Our target is a monooxygenase from Actinomycetota, or possibly one domain of it: MSARVSRSVVGIEMMAGEEADAIVAAVLQDVPDASVVPMPGLVLLDVPDRMVIHASAVSEHLGRDWDSRDLNQVVSAYRGYFSRWDDEQVVLSWDPDDQGDASHV

Our starting binder is a nanobody: QVQLQESGGGTVQPGGSLKLSCSAAPELIKRATFMGWFRQAPGQEREFVAGISWKGGGLYYADSVKGRFTISRDNAMNAVYLQMNSVKAEDTAVYYCAAVRVTLRGRRLKIEYYWGQGTQVTVSS

Predicted starting complex, target first:
């Protein structure tokens, strides 16, 4: 499925399941108006400008430690650049140098 | 109780136009995060057609309908419309209006689907 997307929106399509749900929940914590488009077997998550996925938030919603590398196995398509992808954050942005949010204290 | 009601289905010639409407109960529309249209042809799985992210205002279209269908909303009437132009034989299906409520309850994401009864669209020569 393809959505009408402006260059200012970033997004991911994920295989439906508990990891996708946890990722959506983590993003909704910070961006309550994020666009969640569920469809059979998939969920699309769109955010204006930039998406920051905090690994600690995903882990909290999942109820266990989430390895950000596992995102590769869930994402089937995306729009934007993965400007940061480490054990704390995954950042999707049209700015490839976007470093996301400051380290959580 | 009826929370979503589709209307506007019918028979249309290839290349023609048809407009579908979906009215939603006020209480459902207040809680919805996404509203849109899905369709199902005989022997096929239900597929996404078009939708509106309710708070963000983003519009979404399946590739198969992009450029031909337009989704819109009327907040005063609590309604969502699907304008179908340049229809093709493969657009023949039952069209379902859907509302989706996404809530965060404690640590768990809850996704609830509310479906209309469907309206038949038939594209025939």
């Amino acid at each position: 499925m393809s959505a009408r997307v402006s260059r200012s929106v970033v997004g991911i399509e994920m295989m439906a399941g508990e990891e996708a749900d946890a990722i959506v929940a983590a993003v909704l914590q910070d961006v309550p108006d994020a666009s969640v488009v569920p469809m059979p077997g998939l969920v699309l998550l769109d955010v204006p400008d930039r998406m920051v996925i905090h690994a600690s938030a995903v882990s909290e919603h999942l109820g266990r430690d989430w390895d950000s590398r596992d995102l590769n196995q869930v994402v089937s398509a995306y729009r934007g650049y993965f400007s940061r992808w480490d054990d704390e954050q995954v950042v999707l942005s049209w700015d490839p140098d976007d470093q996301g949010d400051a380290s959580h204290v | 109780q009826v929370q979503l009601q589709e209307s506007g289905g019918g028979t249309v010639q290839p290349g023609g136009s048809l407009k579908l409407s979906c009215s939603a109960a006020p209480e459902l529309i207040k809680r919805a995060t996404f509203m849109g249209w899905f369709r199902q042809a005989p022997g096929q799985e239900r597929e996404f057609v078009a939708g509106i992210s309710w708070k963000g205002g983003g519009l979404y279209y399946a590739d198969s309908v992009k450029g031909r269908f337009t989704i819109s909303r009327d907040n005063a009437m609590n309604a969502v419309y699907l304008q179908m132009n340049s229809v093709k034989a493969e657009d023949t299906a039952v069209y379902y209006c859907a509302a989706v409520r996404v809530t965060l309850r404690g640590r768990r994401l809850k996704i609830e689907y509310y479906w209309g009864q469907g309206t038949q669209v038939t594209v025939s020569s």

Residues are numbered sequentially along each chain, with no antibody scheme. Every structure and every effect on binding here is computed rather than measured.

The site combines strands and helices. At the start, the binder's CDR2 loop lies against target Ser35, Val37, Leu44 and Asp46, while CDR1 touches Val37 and the framework meets Met39. CDR3 covers target Pro38 and reaches the helices carrying Val24, Ala25, Glu60 and His61. Each step edits the best design so far, and only improvements carry forward.

## Step 1: Leu59

The binder bearing lysine in place of Leu59, in CDR2, is predicted to underperform the starting design. The leucine only grazes target Arg4, and with lysine there is no reliable pose. Repulsion between the two positive charges is one possible reason.

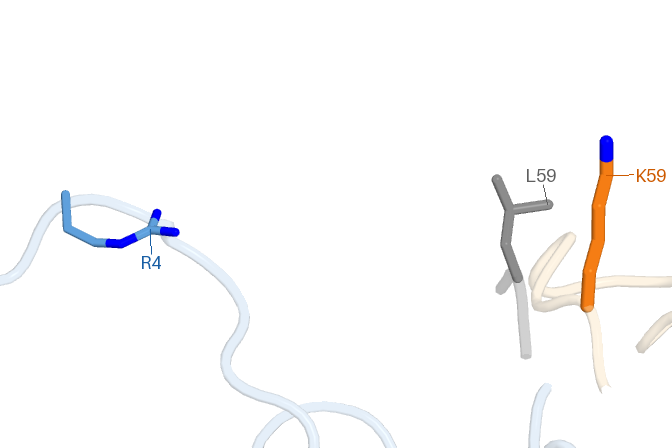
Lysine (orange) in place of Leu59 (gray), with target Arg4 (blue). Dashes in these pictures mark polar contacts in a single prediction; some don't hold up in repeat predictions, and the text doesn't count them.

## Step 2: Gly56 and Leu109

The way I see it, valine in place of Gly56 with threonine in place of Leu109 is a predicted gain for binding, so both carry forward.

In CDR2, the glycine hardly reaches target Asp33. Valine nestles against target Val9, Asp33, Ala34, Asp46, Val47 and Pro48, and its backbone hydrogen-bonds to Asp33 and Ser35. In CDR3, threonine keeps target Ala25 but gives up Asp21 and Val24. The pose shifts, bringing binder Phe38 onto target Pro38 and binder Val102 onto target Leu28. Filling a largely hydrophobic pocket looks helpful, though we can't divide the credit between the edits.

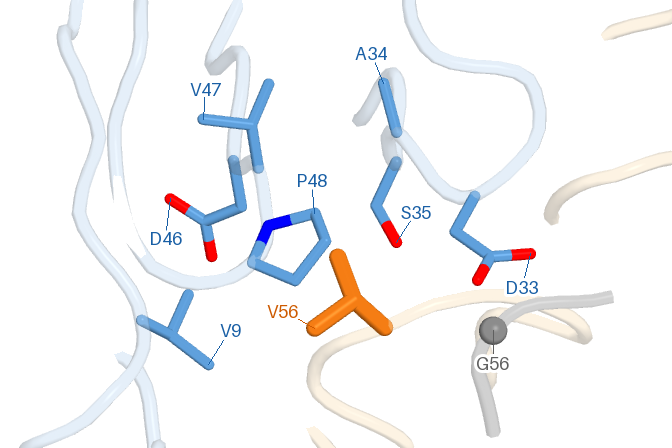
Valine in place of Gly56, with target Val9, Asp33, Val47 and Pro48.

## Step 3: Lys55 and Ile111

Here's my read on arginine in place of Lys55 with asparagine in place of Ile111: probably a large loss in predicted affinity. In CDR2, the lysine lies along target Asp33 to Ser35 and hydrogen-bonds to the Pro32 backbone. In CDR3, the isoleucine covers target Val24 and Ala25. The variant finds no convincing pose; arginine's bulkier tip or a polar amide on that nonpolar patch could be responsible.

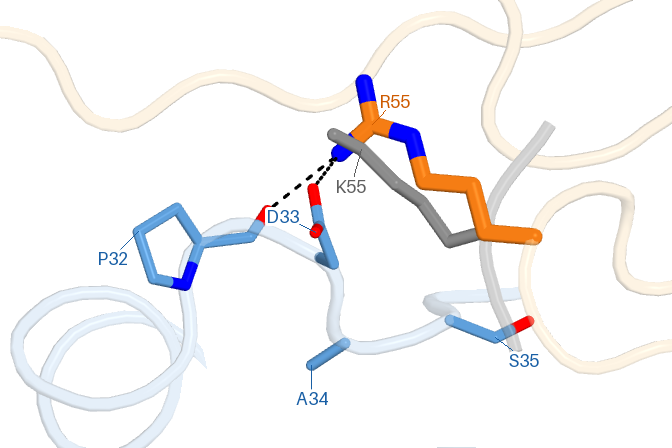
Arginine in place of Lys55, with target Pro32 through Ser35.

## Step 4: Phe34 and Tyr60

With tyrosine in place of Phe34 and asparagine in place of Tyr60, the modelled grip is far looser than before. The original rings, in CDR1 and CDR2, both rest on target Val37, and Tyr60 also meets target Leu44 and hydrogen-bonds to Asp46. One edit adds a hydroxyl at a hydrophobic contact and the other removes a ring. Either might explain why the pose becomes uncertain.

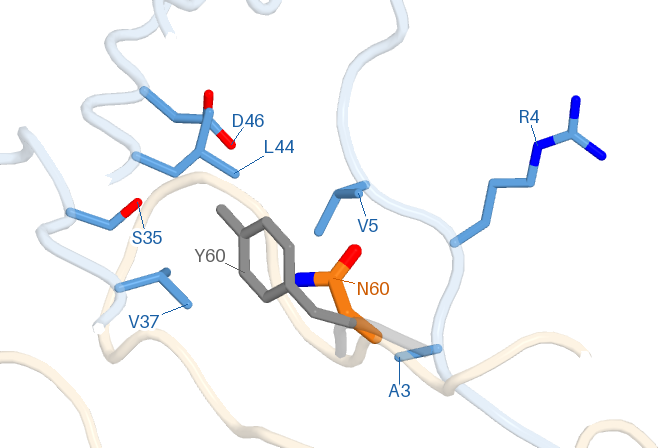
Asparagine in place of Tyr60, with target Val37, Leu44 and Asp46.

## Step 5: Val102 and Thr109

The computed effect on binding of asparagine in place of Val102 and serine in place of Thr109 is a large reduction. These CDR3 residues rest on target Leu28 and Ala25, respectively. Both edits take away nonpolar surface facing the helix, which may be why the binder can't be placed with confidence.

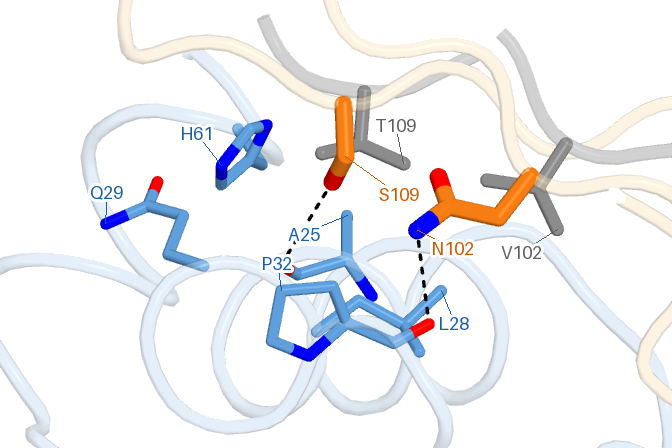
Asparagine in place of Val102 and serine in place of Thr109, with target Ala25 and Leu28.

## Step 6: Ile111

The binder bearing valine in place of Ile111 falls far short of the best design so far in the prediction. Just one carbon goes from the side chain covering target Val24 and Ala25, yet no dependable pose remains. I infer that this position needs reach as well as hydrophobicity.

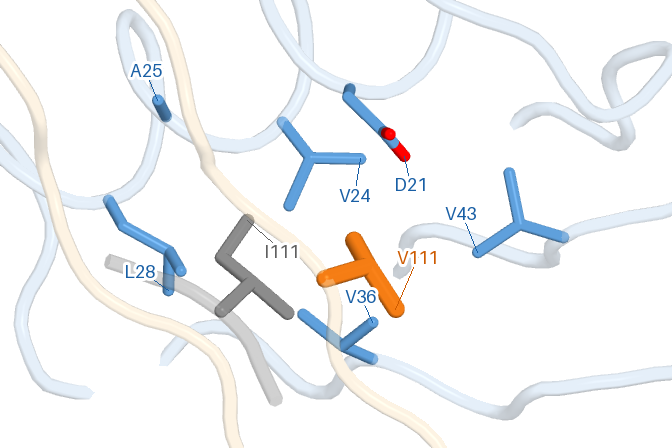
Valine in place of Ile111, laid onto the earlier pose, with target Val24 and Ala25.

## Step 7: Gly57 and Tyr60

As I see it, lysine in place of Gly57 with valine in place of Tyr60 is a heavy loss for predicted binding. The glycine only brushes target Ser35, and a long, charged side chain may fit poorly there. Valine cannot supply the tyrosine's hydrogen bond to target Asp46. With no trustworthy pose, both CDR2 edits remain suspects.

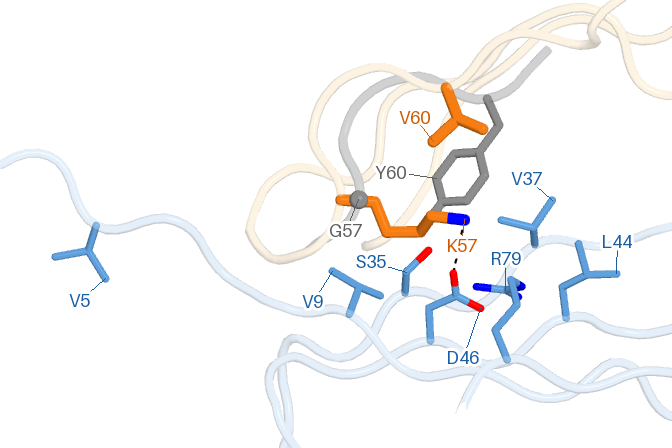
Lysine in place of Gly57 and valine in place of Tyr60, with target Ser35, Val37 and Asp46.

## Step 8: Arg107 and Thr109

My read on serine in place of Arg107 with tyrosine in place of Thr109 is probably a loss in modelled affinity. The arginine's backbone hydrogen-bonds to target Gln29, whereas serine just skims His61. Tyrosine reaches target Val24 and hydrogen-bonds to Asp21, but the pose shifts and binder Val56 loses its backbone bond to target Asp33. The new CDR3 contacts seem to come at CDR2's expense.

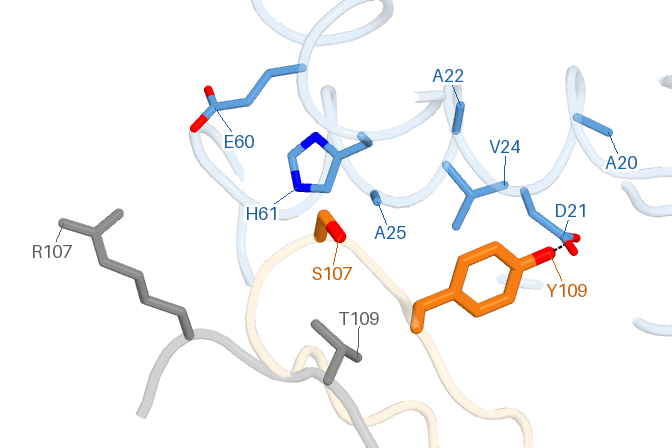
Serine in place of Arg107 and tyrosine in place of Thr109, with target Asp21, Val24 and His61, the old binder laid onto the new pose.

## Step 9: Gly106 and Thr109

With serine in place of Gly106 and leucine in place of Thr109, the predicted grip is much looser, and the pose is unresolved. The glycine has no lasting target contact, so any effect there may come through CDR3's shape. Leucine, the starting residue, may no longer suit the spot beside target Ala25.

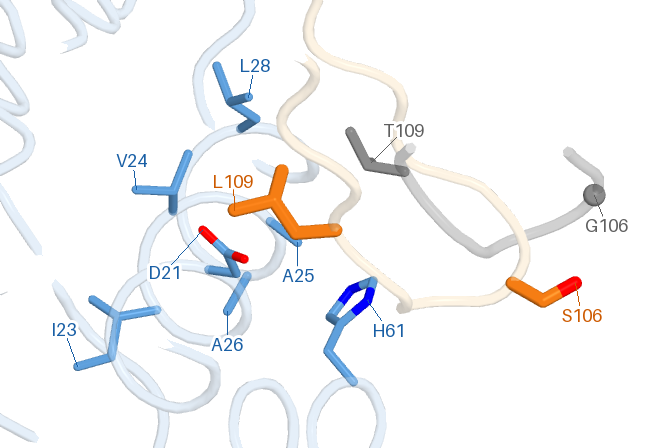
Serine in place of Gly106 and leucine in place of Thr109, laid onto the earlier pose, with target Val24 and Ala25.

## Step 10: Leu104

The effect of isoleucine in place of Leu104, judged against the best design so far, is a large improvement in predicted binding, and the edit stays. The leucine, in CDR3, makes no consistent contact, while isoleucine lightly touches target Leu28, Gln29 and Pro32. Such faint contacts don't explain so large a gain. Branching nearer the backbone might steady the loop.

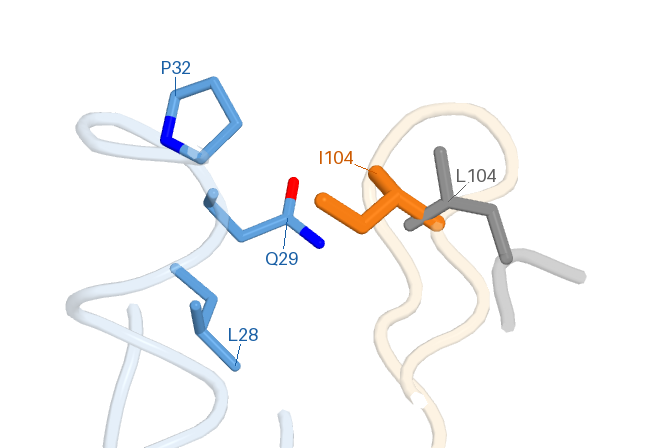
Isoleucine in place of Leu104, with target Leu28, Gln29 and Pro32.

## Step 11: Tyr113

The binder bearing valine in place of Tyr113 is predicted to underperform the best design so far by a wide margin. This CDR3 tyrosine lies against target Pro38, and without it no clear pose emerges. Aromatic rings pair well with proline, and valine is probably too small to substitute.

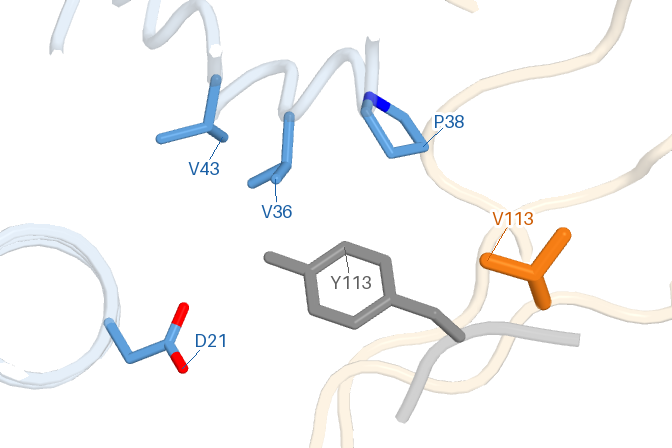
Valine in place of Tyr113, with target Asp21 and Pro38.

## Step 12: Val56 and Thr109

To my eye, leucine in place of both Val56 and Thr109 is a major loss for computed binding. Leu56 still reaches target Val47 and Pro48 but loses the backbone bonds to Asp33 and Ser35. Leu109 touches target Val24, giving up threonine's contacts with Ala25 and Leu28 and its hydrogen bond to Gln29. Extra hydrophobic bulk appears a poor trade for those bonds.

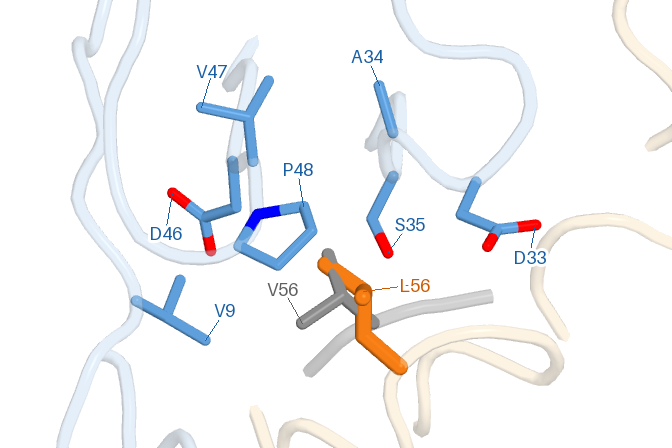
Leucine in place of Val56, with target Asp33, Ser35, Val47 and Pro48.

## Step 13: Gly57 and Tyr113

Here's my read on serine in place of Gly57 with glutamate in place of Tyr113: probably a steep drop in predicted affinity. The binder has no settled pose. Trading the ring on target Pro38 for a charge looks costly, in line with step 11, though serine near target Ser35 may contribute.

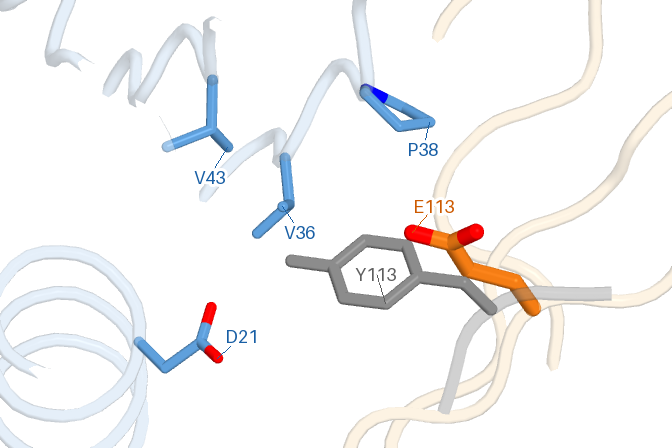
Glutamate in place of Tyr113, with target Asp21 and Pro38.

## Step 14: Phe34 and Val56

With leucine in place of Phe34 and isoleucine in place of Val56, the expected grip is far looser than before. Leu34 keeps target Val37 but loses Pro38, which binder Phe38 also leaves. Ile56 lacks valine's backbone bonds to target Asp33 and Ser35. That echoes step 12 and suggests a snug pocket, although neither step isolates position 56.

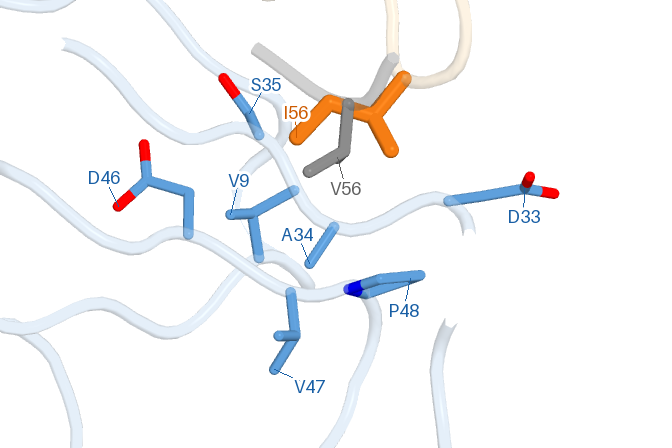
Isoleucine in place of Val56, with target Asp33, Ser35 and Pro48.

## Step 15: Ser53

The modelled effect on binding of asparagine in place of Ser53 is a sharp reduction. This CDR2 serine hydrogen-bonds to target Ser35. Asparagine can form hydrogen bonds too, yet yields no credible pose, so I suspect the space suits only a short side chain.

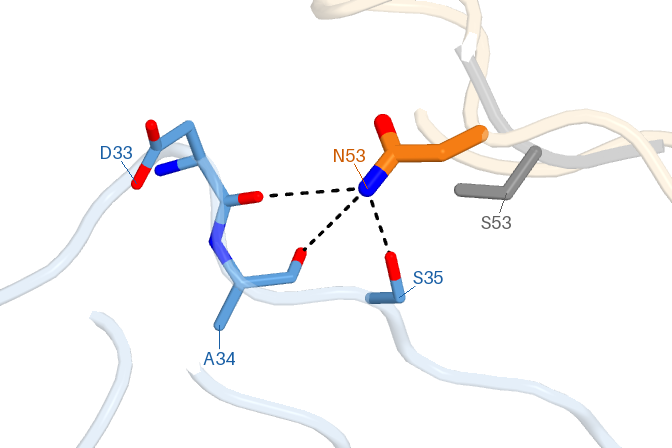
Asparagine in place of Ser53, with target Asp33, Ala34 and Ser35.

## Step 16: Gly57

The binder bearing asparagine in place of Gly57 trails far behind the best design so far in predicted binding. The residue's faint contact moves from target Ser35 to Arg4 and Val5. New hydrogen bonds form elsewhere, but binder Lys55 leaves target Ala34 and Ser35, and binder Val56 loses its backbone bond to target Asp33. Glycine's flexibility may be what lets CDR2 seat itself.

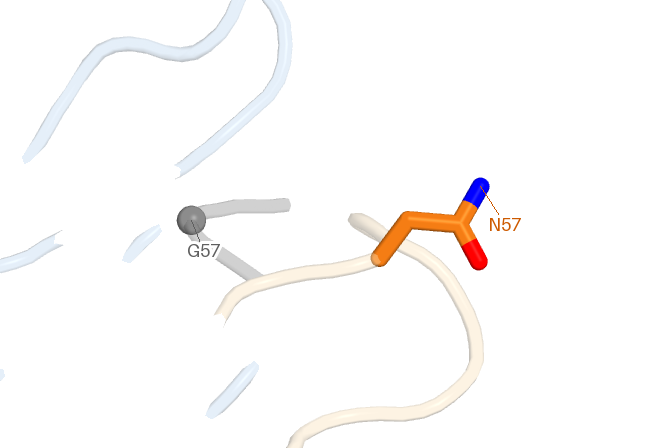
Asparagine in place of Gly57, the old binder laid onto the new pose.

## Step 17: Thr33 and Ile104

The way I see it, asparagine in place of Thr33 with tyrosine in place of Ile104 is a predicted gain for binding, and both are kept.

In CDR1, the threonine has no persistent contact, whereas asparagine hydrogen-bonds to the backbone of target Ala34 and Val36, a natural role for an amide beside a strand. Tyrosine turns glancing touches into packing against target Leu28 and Pro32. Binder Arg108 also picks up target Glu60 and His61. Either edit, or both, could supply the gain.

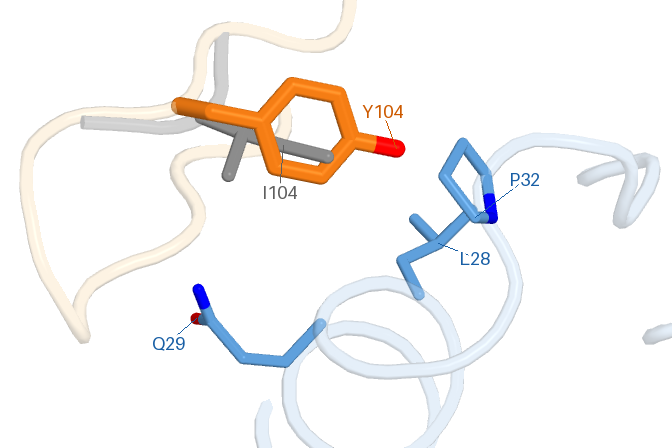
Tyrosine in place of Ile104, with target Leu28, Gln29 and Pro32.

## What this target wants

The best design overall comes from step 17: QVQLQESGGGTVQPGGSLKLSCSAAPELIKRANFMGWFRQAPGQEREFVAGISWKVGGLYYADSVKGRFTISRDNAMNAVYLQMNSVKAEDTAVYYCAAVRVTYRGRRTKIEYYWGQGTQVTVSS

It carries asparagine in place of Thr33, valine in place of Gly56, tyrosine in place of Leu104 and threonine in place of Leu109. Its interface is confidently modelled, and its predicted binding is far better than the starting design's.

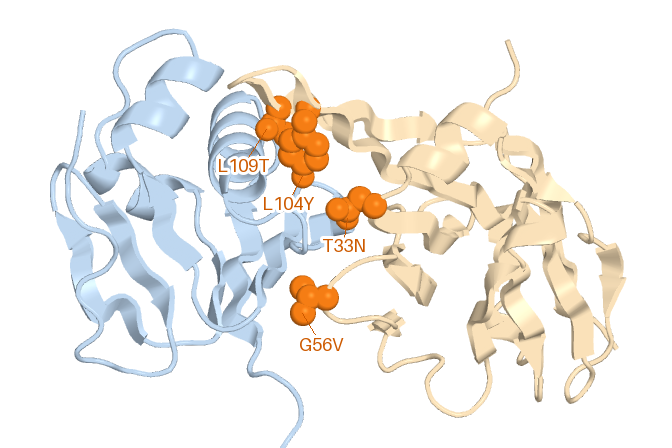
The whole final complex, with the target pale blue, the binder pale orange and side chains that differ from the start as orange spheres.

Along target Asp33 to Ser35 and the pocket by Val47, the predictions favor a close-fitting CDR2: small, polar Ser53, compact, hydrophobic Val56 and flexible Gly57, with Lys55 alongside and CDR1's Asn33 bonding to the target backbone. Over target Val37, Pro38 and Leu44, they favor the binder's aromatic Phe34, Tyr60 and Tyr113. Against the helix bearing target Val24, Ala25 and Leu28, they favor hydrophobic Val102 and Ile111, compact Thr109, and isoleucine or tyrosine at binder position 104.

The clearest warnings come from single edits: the predictions go against shrinking Ile111 or Tyr113, enlarging Ser53 or Gly57, and putting lysine at position 59. Paired edits add a more tentative caution against anything bulkier than valine at position 56 or threonine at position 109.